# Side-chain replacements in a minibinder against a flavodoxin-like protein

An isoleucine on one of the target's helices is the hub of this binding site, offering a nonpolar surface among lysines, near a loop that carries a proline and a leucine. The target is a bacterial flavodoxin-like domain-containing protein, and the binder is a 92-residue minibinder. All structures and outcomes here are computed predictions, and none has been checked by experiment.

Target sequence: MATLVTYFSAEGTTAAVAKEFAAKIGADLFEIVPEQPYTAADIKWTNPLARCNKEQIGKKDVPVSGTIENFDNYDTVYIGFPIWYGQAPRVVYTFCKGYDWTGKTIHAFATSGGSGIGKTADKLGEYVPGAASVDAKLVHSASEI

Starting binder sequence: NKIEEIKEIIEAIEDASDEEALEKILSDEELFESLKRFAGLYGGYRYGRFGDLKDMEFDDYELKREYAEYFILLFRDALENPEEFKEVAKLQ

The two are predicted to dock like this:
Amino acid sequence: MATLVTYFSAEGTTAAVAKEFAAKIGADLFEIVPEQPYTAADIKWTNPLARCNKEQIGKKDVPVSGTIENFDNYDTVYIGFPIWYGQAPRVVYTFCKGYDWTGKTIHAFATSGGSGIGKTADKLGEYVPGAASVDAKLVHSASEI
Amino acid sequence: NKIEEIKEIIEAIEDASDEEALEKILSDEELFESLKRFAGLYGGYRYGRFGDLKDMEFDDYELKREYAEYFILLFRDALENPEEFKEVAKLQ
């Protein structure tokens, strides 16, 4: 009955929340790291041509680094990320495709600069087939998870 | 005719490769302008940003080419979101 906290963080906000939460509940922690790290220019949302905008609108496959060797041991998985275009960043979906989600309980915790939660749970559900449940919550701190 | 302009964009983009779509868009100024207007309105409606792109003017070819690629991405996204597509078509 192990719990995993995994997360992608572009600017550190999600990382801080995920680390505090994992420590509080005694969960294992895994960072979702894109093979090509995001630069400040890549995440400048006000520039239409920024990488983050092109990736999200273009539905690009964003390669992820690393693997979790004992993923099948977790029956509860928390997935943390910033909201990008009303859903998870593309690299989170790449991470999800690498594992078997059958029977797992999934709690997404999303961070936002102003966006609502949107259809985040529904969209994430497309990439975690077989999960027992998927929910998503907009959070500003670890205590809100 | 705004409906006819949208149909021409669909014909240029829907089943074309990215390279084919880009060439068609960049070779026809009226098609480029129609796509720009639609993509800007769609971005504003769907995402709450980049509506100002519908009014952008280009005097640099390489920049125009980069934005044309982006407008094509937005149009392809709109094709996958038919309710939002219809609402933007009404605004035309």

The binder's fifth helix supplies most of the starting interface. Its Glu66, Tyr67 and Tyr70 together cover target Pro48 and Leu49, while Tyr70 and Leu74 meet target Ile57. Binder Leu73 lies against target Lys54 and Gly58, and binder Glu80 forms a salt bridge with target Lys59. Elsewhere in the binder, Phe50 and Leu53 touch target Pro48, and Tyr47 touches target Ile57 and Tyr85.

Each mutant is compared with its parent, the best design so far, which at first is the starting binder.

## Glutamine in place of Glu66

What happens when binder Glu66 loses its charge? The modelled interaction stays about the same, and the parent is kept. Glutamine rests against target Leu49 as glutamate does, suggesting that this contact has no need of a negative charge.

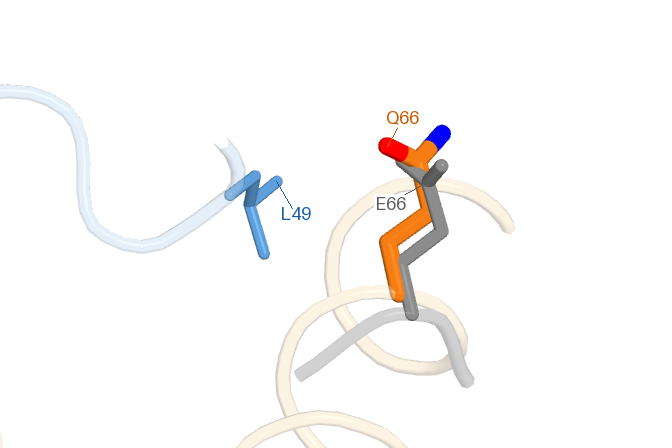
Glutamine (orange) in place of binder Glu66 (gray), with target Leu49 in blue. Dashes in these pictures mark polar contacts in a single prediction; the text goes by what most predictions agree on, which may be fewer bonds.

## Isoleucine in place of Leu74

Does it matter if binder Leu74 becomes its isomer, isoleucine? Predicted binding hardly changes, so leucine stays. Both side chains contact target Ile57, which apparently accepts either branching pattern at this size.

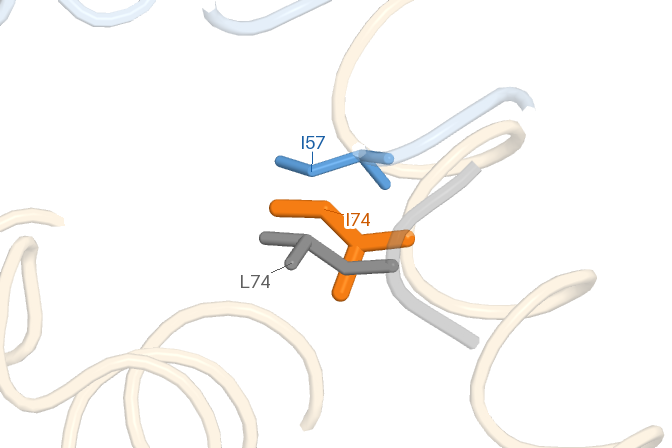
Isoleucine in place of binder Leu74, with target Ile57.

## Phenylalanine in place of Leu74

How does phenylalanine fare at the same position? The modelled interaction gets weaker, and the replacement is dropped. Leucine sits against target Ile57, but this mutant cannot be placed reliably on the target. Since isoleucine is tolerated, the ring may be too bulky.

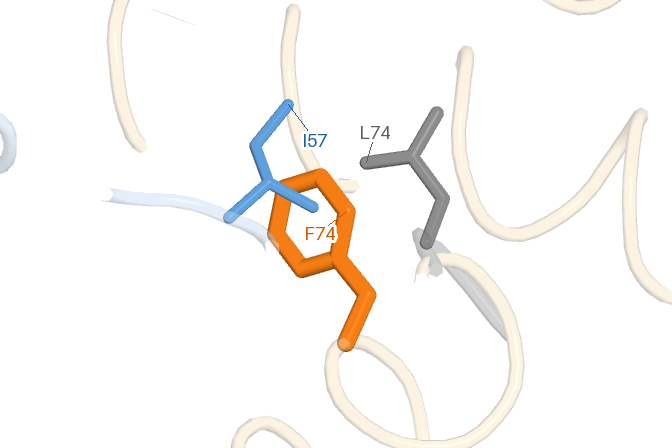
Phenylalanine in place of binder Leu74, with target Ile57.

## Lysine in place of Tyr70

What follows when binder Tyr70 becomes lysine? The modelled interaction gets far weaker, and the parent stands. Tyrosine spans target Pro48, Leu49 and Ile57, whereas the mutant has no dependable binding arrangement. A flexible, charged chain is probably a poor substitute for a ring on this nonpolar patch.

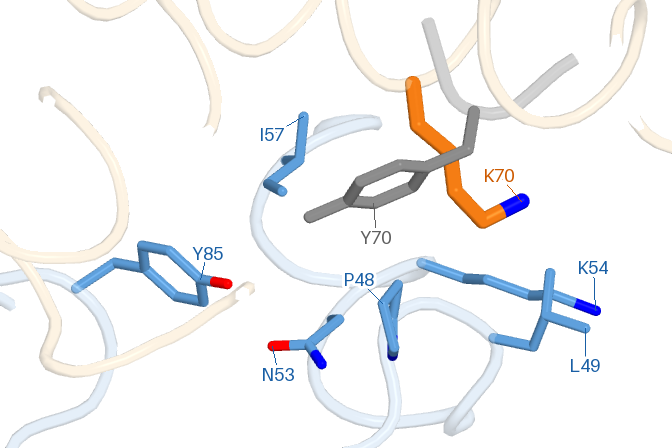
Lysine in place of binder Tyr70, with target residues including Pro48, Leu49 and Ile57.

## Phenylalanine in place of Tyr70

And if binder Tyr70 becomes phenylalanine? The modelled interaction gets far stronger, and this mutant becomes the parent. The ring keeps its contacts with target Pro48 and Ile57, and trades Leu49 for Lys54. Phenylalanine lacks only tyrosine's hydroxyl, a group that is costly to bury without a hydrogen-bond partner. Taken with the lysine result, this suggests that the patch prefers a wholly nonpolar side chain.

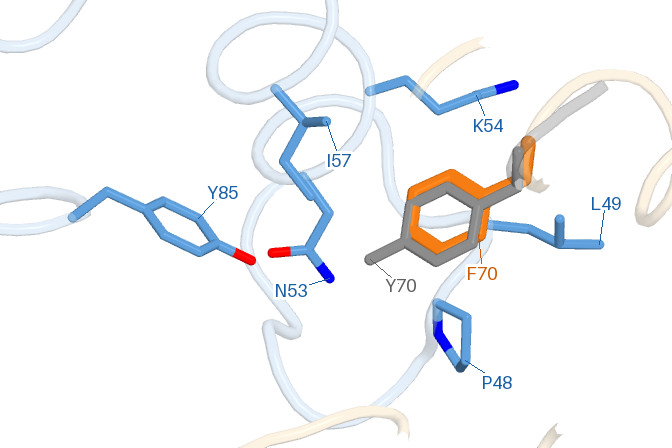
Phenylalanine in place of binder Tyr70, with target residues including Pro48, Leu49, Lys54 and Ile57.

## Lysine in place of Tyr45

What does lysine do in place of Tyr45, in the binder's third helix? It leaves predicted binding essentially level, and the Phe70 parent is retained. Neither residue touches the target consistently, which may explain why so different a side chain matters so little.

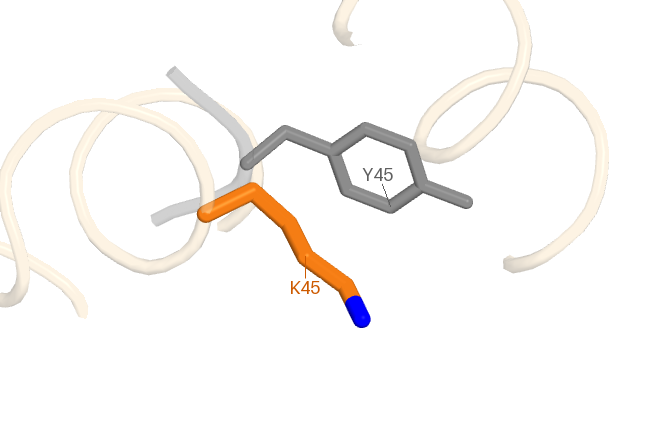
Lysine in place of binder Tyr45, with no target residue near enough to draw.

## Isoleucine in place of Ala16

What comes of enlarging Ala16, in a binder loop, to isoleucine? The modelled interaction is much as before, so alanine remains. Neither makes lasting contact with the target, and the added nonpolar surface seems to find no partner there.

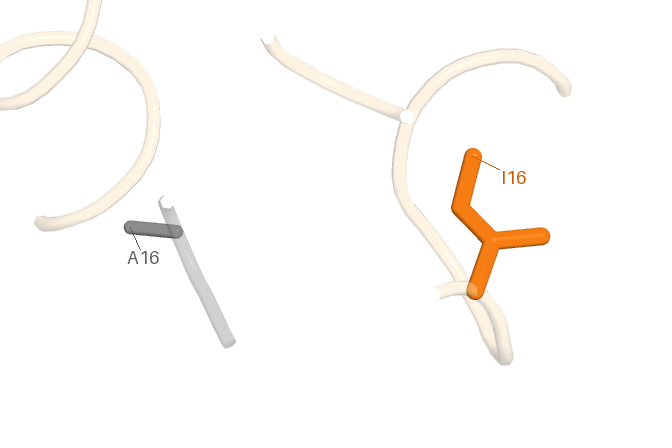
Isoleucine in place of binder Ala16, with the old binder overlaid on the new pose and no target residue close enough to show.

## Methionine in place of Arg49

How does the binder respond to methionine in place of its loop residue Arg49? Predicted binding holds steady, and the parent is unchanged. Arginine lies against target Trp45 and donates a hydrogen bond to its backbone. Methionine loses that bond but touches both Trp45 and Tyr85 of the target, so new packing may offset the loss.

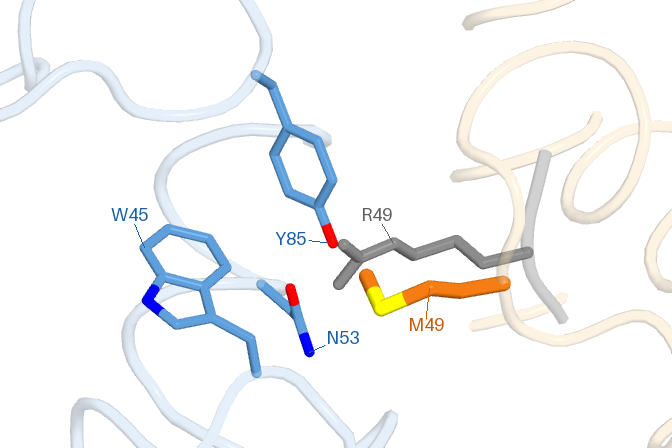
Methionine in place of binder Arg49, with target Trp45, Asn53 and Tyr85.

## Lysine in place of Arg49

What if binder Arg49 becomes lysine, keeping its charge? There is no appreciable shift in the modelled interaction, and arginine stays. Lysine gives up both the packing and the hydrogen bond with target Trp45, meeting target Tyr85 instead. Together with methionine, it suggests that the bond is dispensable.

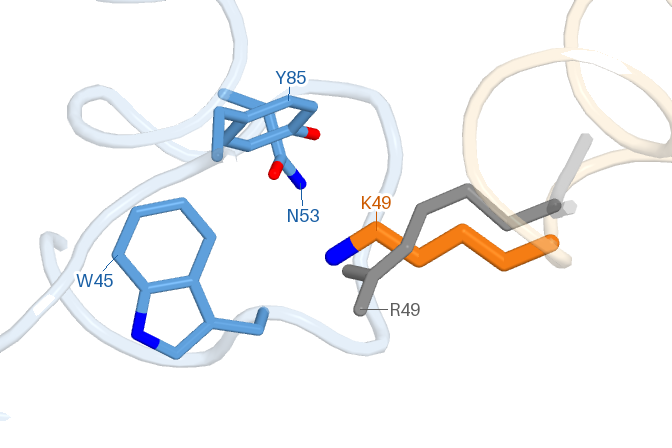
Lysine in place of binder Arg49, with target Trp45, Asn53 and Tyr85.

## Glutamate in place of Asp77

What is the effect of lengthening Asp77, in the binder's fifth helix, to glutamate? The modelled interaction weakens, so aspartate is kept. Aspartate rests on target Ile57, while glutamate forms a salt bridge with target Lys59 instead. Ion pairs at a protein surface compete with water, and this one may not repay the lost packing.

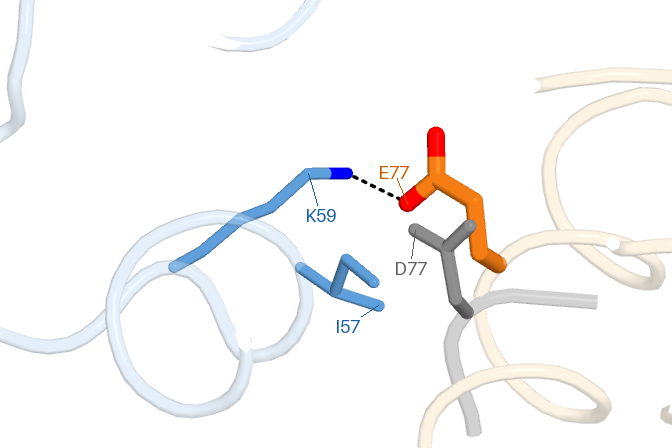
Glutamate in place of binder Asp77, with target Ile57 and Lys59.

## Asparagine in place of Phe50

How does asparagine compare with Phe50 in the binder's loop? It makes the modelled interaction much weaker and is not carried forward. In the parent, the ring presses against target Pro48 and Ile57, whereas asparagine only grazes target Pro48 and Tyr85. The small polar amide probably cannot cover the same nonpolar surface.

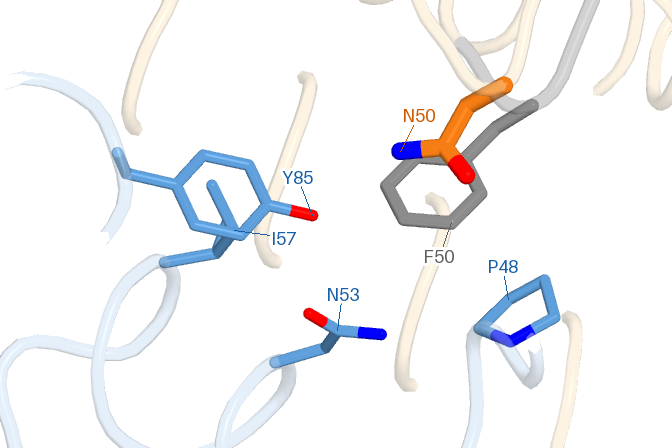
Asparagine in place of binder Phe50, with target Pro48, Asn53, Ile57 and Tyr85.

## Isoleucine in place of Leu73

Does it matter if Leu73, in the binder's fifth helix, becomes isoleucine? The modelled interaction gets stronger, giving a new parent with both Phe70 and Ile73. Isoleucine keeps leucine's contacts with target Lys54 and Gly58 and adds target Ile57. Because the isomers are equal in size, the gain plausibly comes from shape, with a branch nearer the backbone fitting the target helix more closely.

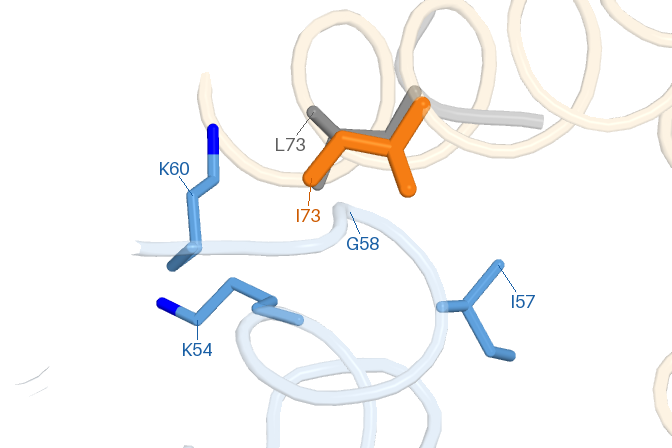
Isoleucine in place of binder Leu73, with target Lys54, Ile57, Gly58 and Lys60.

## Tryptophan in place of Tyr67

What happens when binder Tyr67 becomes tryptophan? Predicted binding gets weaker, and tyrosine stays. Either ring contacts target Pro48 and Leu49, but other contacts change. Binder Leu53 loses target Pro48, binder Phe70 exchanges target Asn53 for Leu49 and Lys54, and binder Arg49 gains a hydrogen bond to the backbone of target Thr46. The larger ring may disturb the surrounding fit by more than these gains are worth.

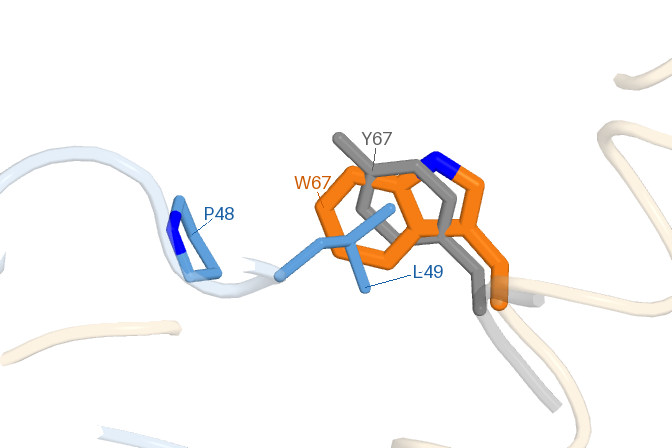
Tryptophan in place of binder Tyr67, with target Pro48 and Leu49.

## Serine in place of Phe50

What does serine do in place of binder Phe50? A far weaker modelled interaction results, and the parent is retained. Phenylalanine in this parent touches target Pro48 and Asn53. Serine makes no persistent contact, and binder Phe70 also loses target Asn53. As with asparagine, a small polar group appears unable to stand in for the ring.

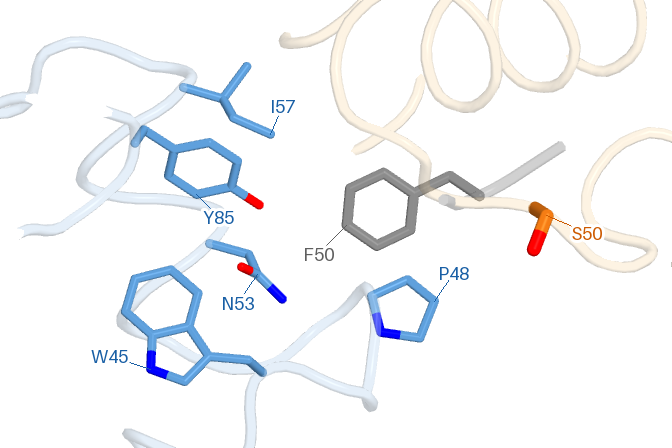
Serine in place of binder Phe50, with target residues including Pro48, Asn53 and Ile57.

## Tyrosine in place of Glu66

How does tyrosine fare in place of binder Glu66? The modelled interaction loses strength, so glutamate remains. Both touch target Leu49, and the contacts do not explain the difference. Given that glutamine is tolerated, size or shape is a likelier cause than lost charge.

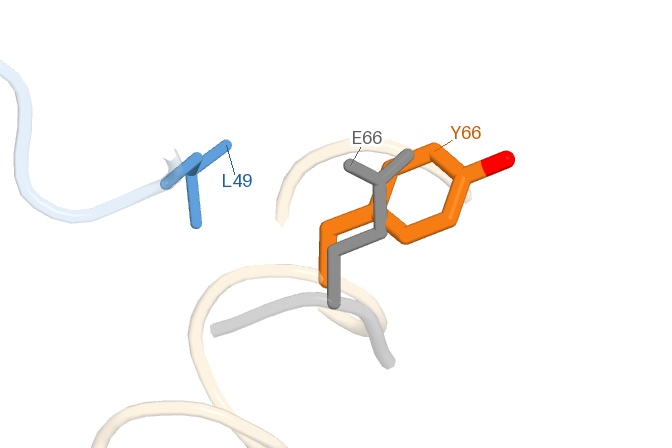
Tyrosine in place of binder Glu66, with target Leu49.

## Tryptophan in place of Ile73

What follows when binder Ile73 becomes tryptophan? The modelled interaction gets far weaker, and the replacement is dropped. Isoleucine fits against target Lys54, Ile57 and Gly58, while the mutant's position on the target is uncertain. Glycine lets a neighbouring helix approach closely, so there may be room for leucine or isoleucine but not for a double ring.

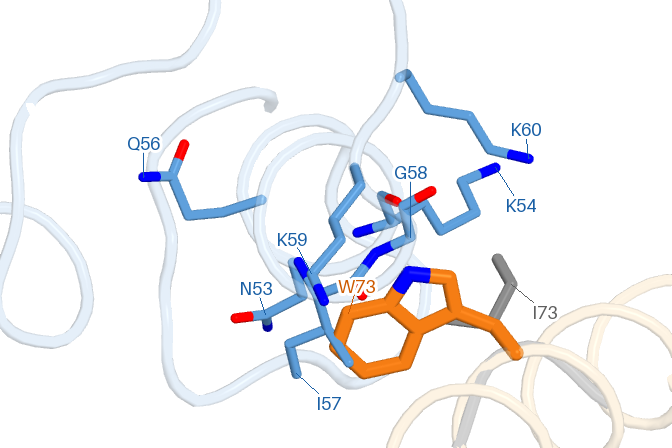
Tryptophan in place of binder Ile73, overlaid on the parent's pose, with target residues including Lys54, Ile57 and Gly58.

## What this target wants from a binder

The best design overall has phenylalanine in place of Tyr70 and isoleucine in place of Leu73. Its modelled interaction is far stronger than the starting binder's, and its interface is predicted with confidence.

Final binder sequence: NKIEEIKEIIEAIEDASDEEALEKILSDEELFESLKRFAGLYGGYRYGRFGDLKDMEFDDYELKREYAEFFIILFRDALENPEEFKEVAKLQ

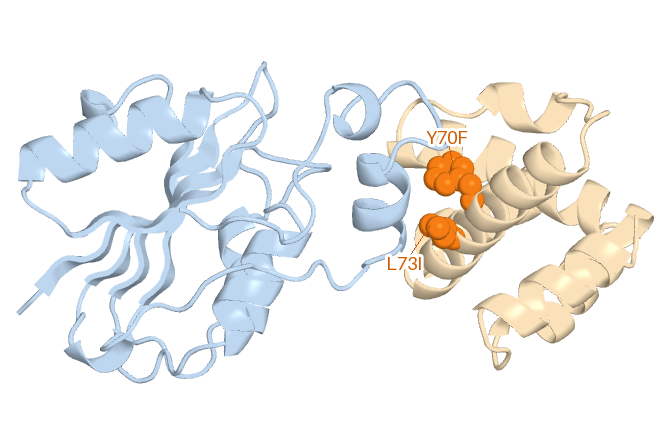
The whole final complex, with the target pale blue, the binder pale orange and the changed side chains, Phe70 and Ile73, as orange spheres.

The predictions favor closely fitted nonpolar cover over target Pro48, Ile57 and Gly58. Binder positions 50, 70 and 73 matter most among those varied, with phenylalanine preferred at 50 and 70 and isoleucine at 73. Around them, binder position 74 accepts leucine or isoleucine, 66 accepts glutamate or glutamine, and 16, 45 and 49 tolerate the replacements tried. The final model also has salt bridges from binder Asp18 to target Lys60 and from binder Glu80 to target Lys59, though no mutant tests their value.

The predictions disfavor small polar residues at binder position 50, a positive charge or a hydroxyl at 70, and glutamate at 77 despite its salt bridge. They also argue against adding aromatic bulk at 66, 67, 73 or 74, where the fit of a side chain appears to count for more than extra surface.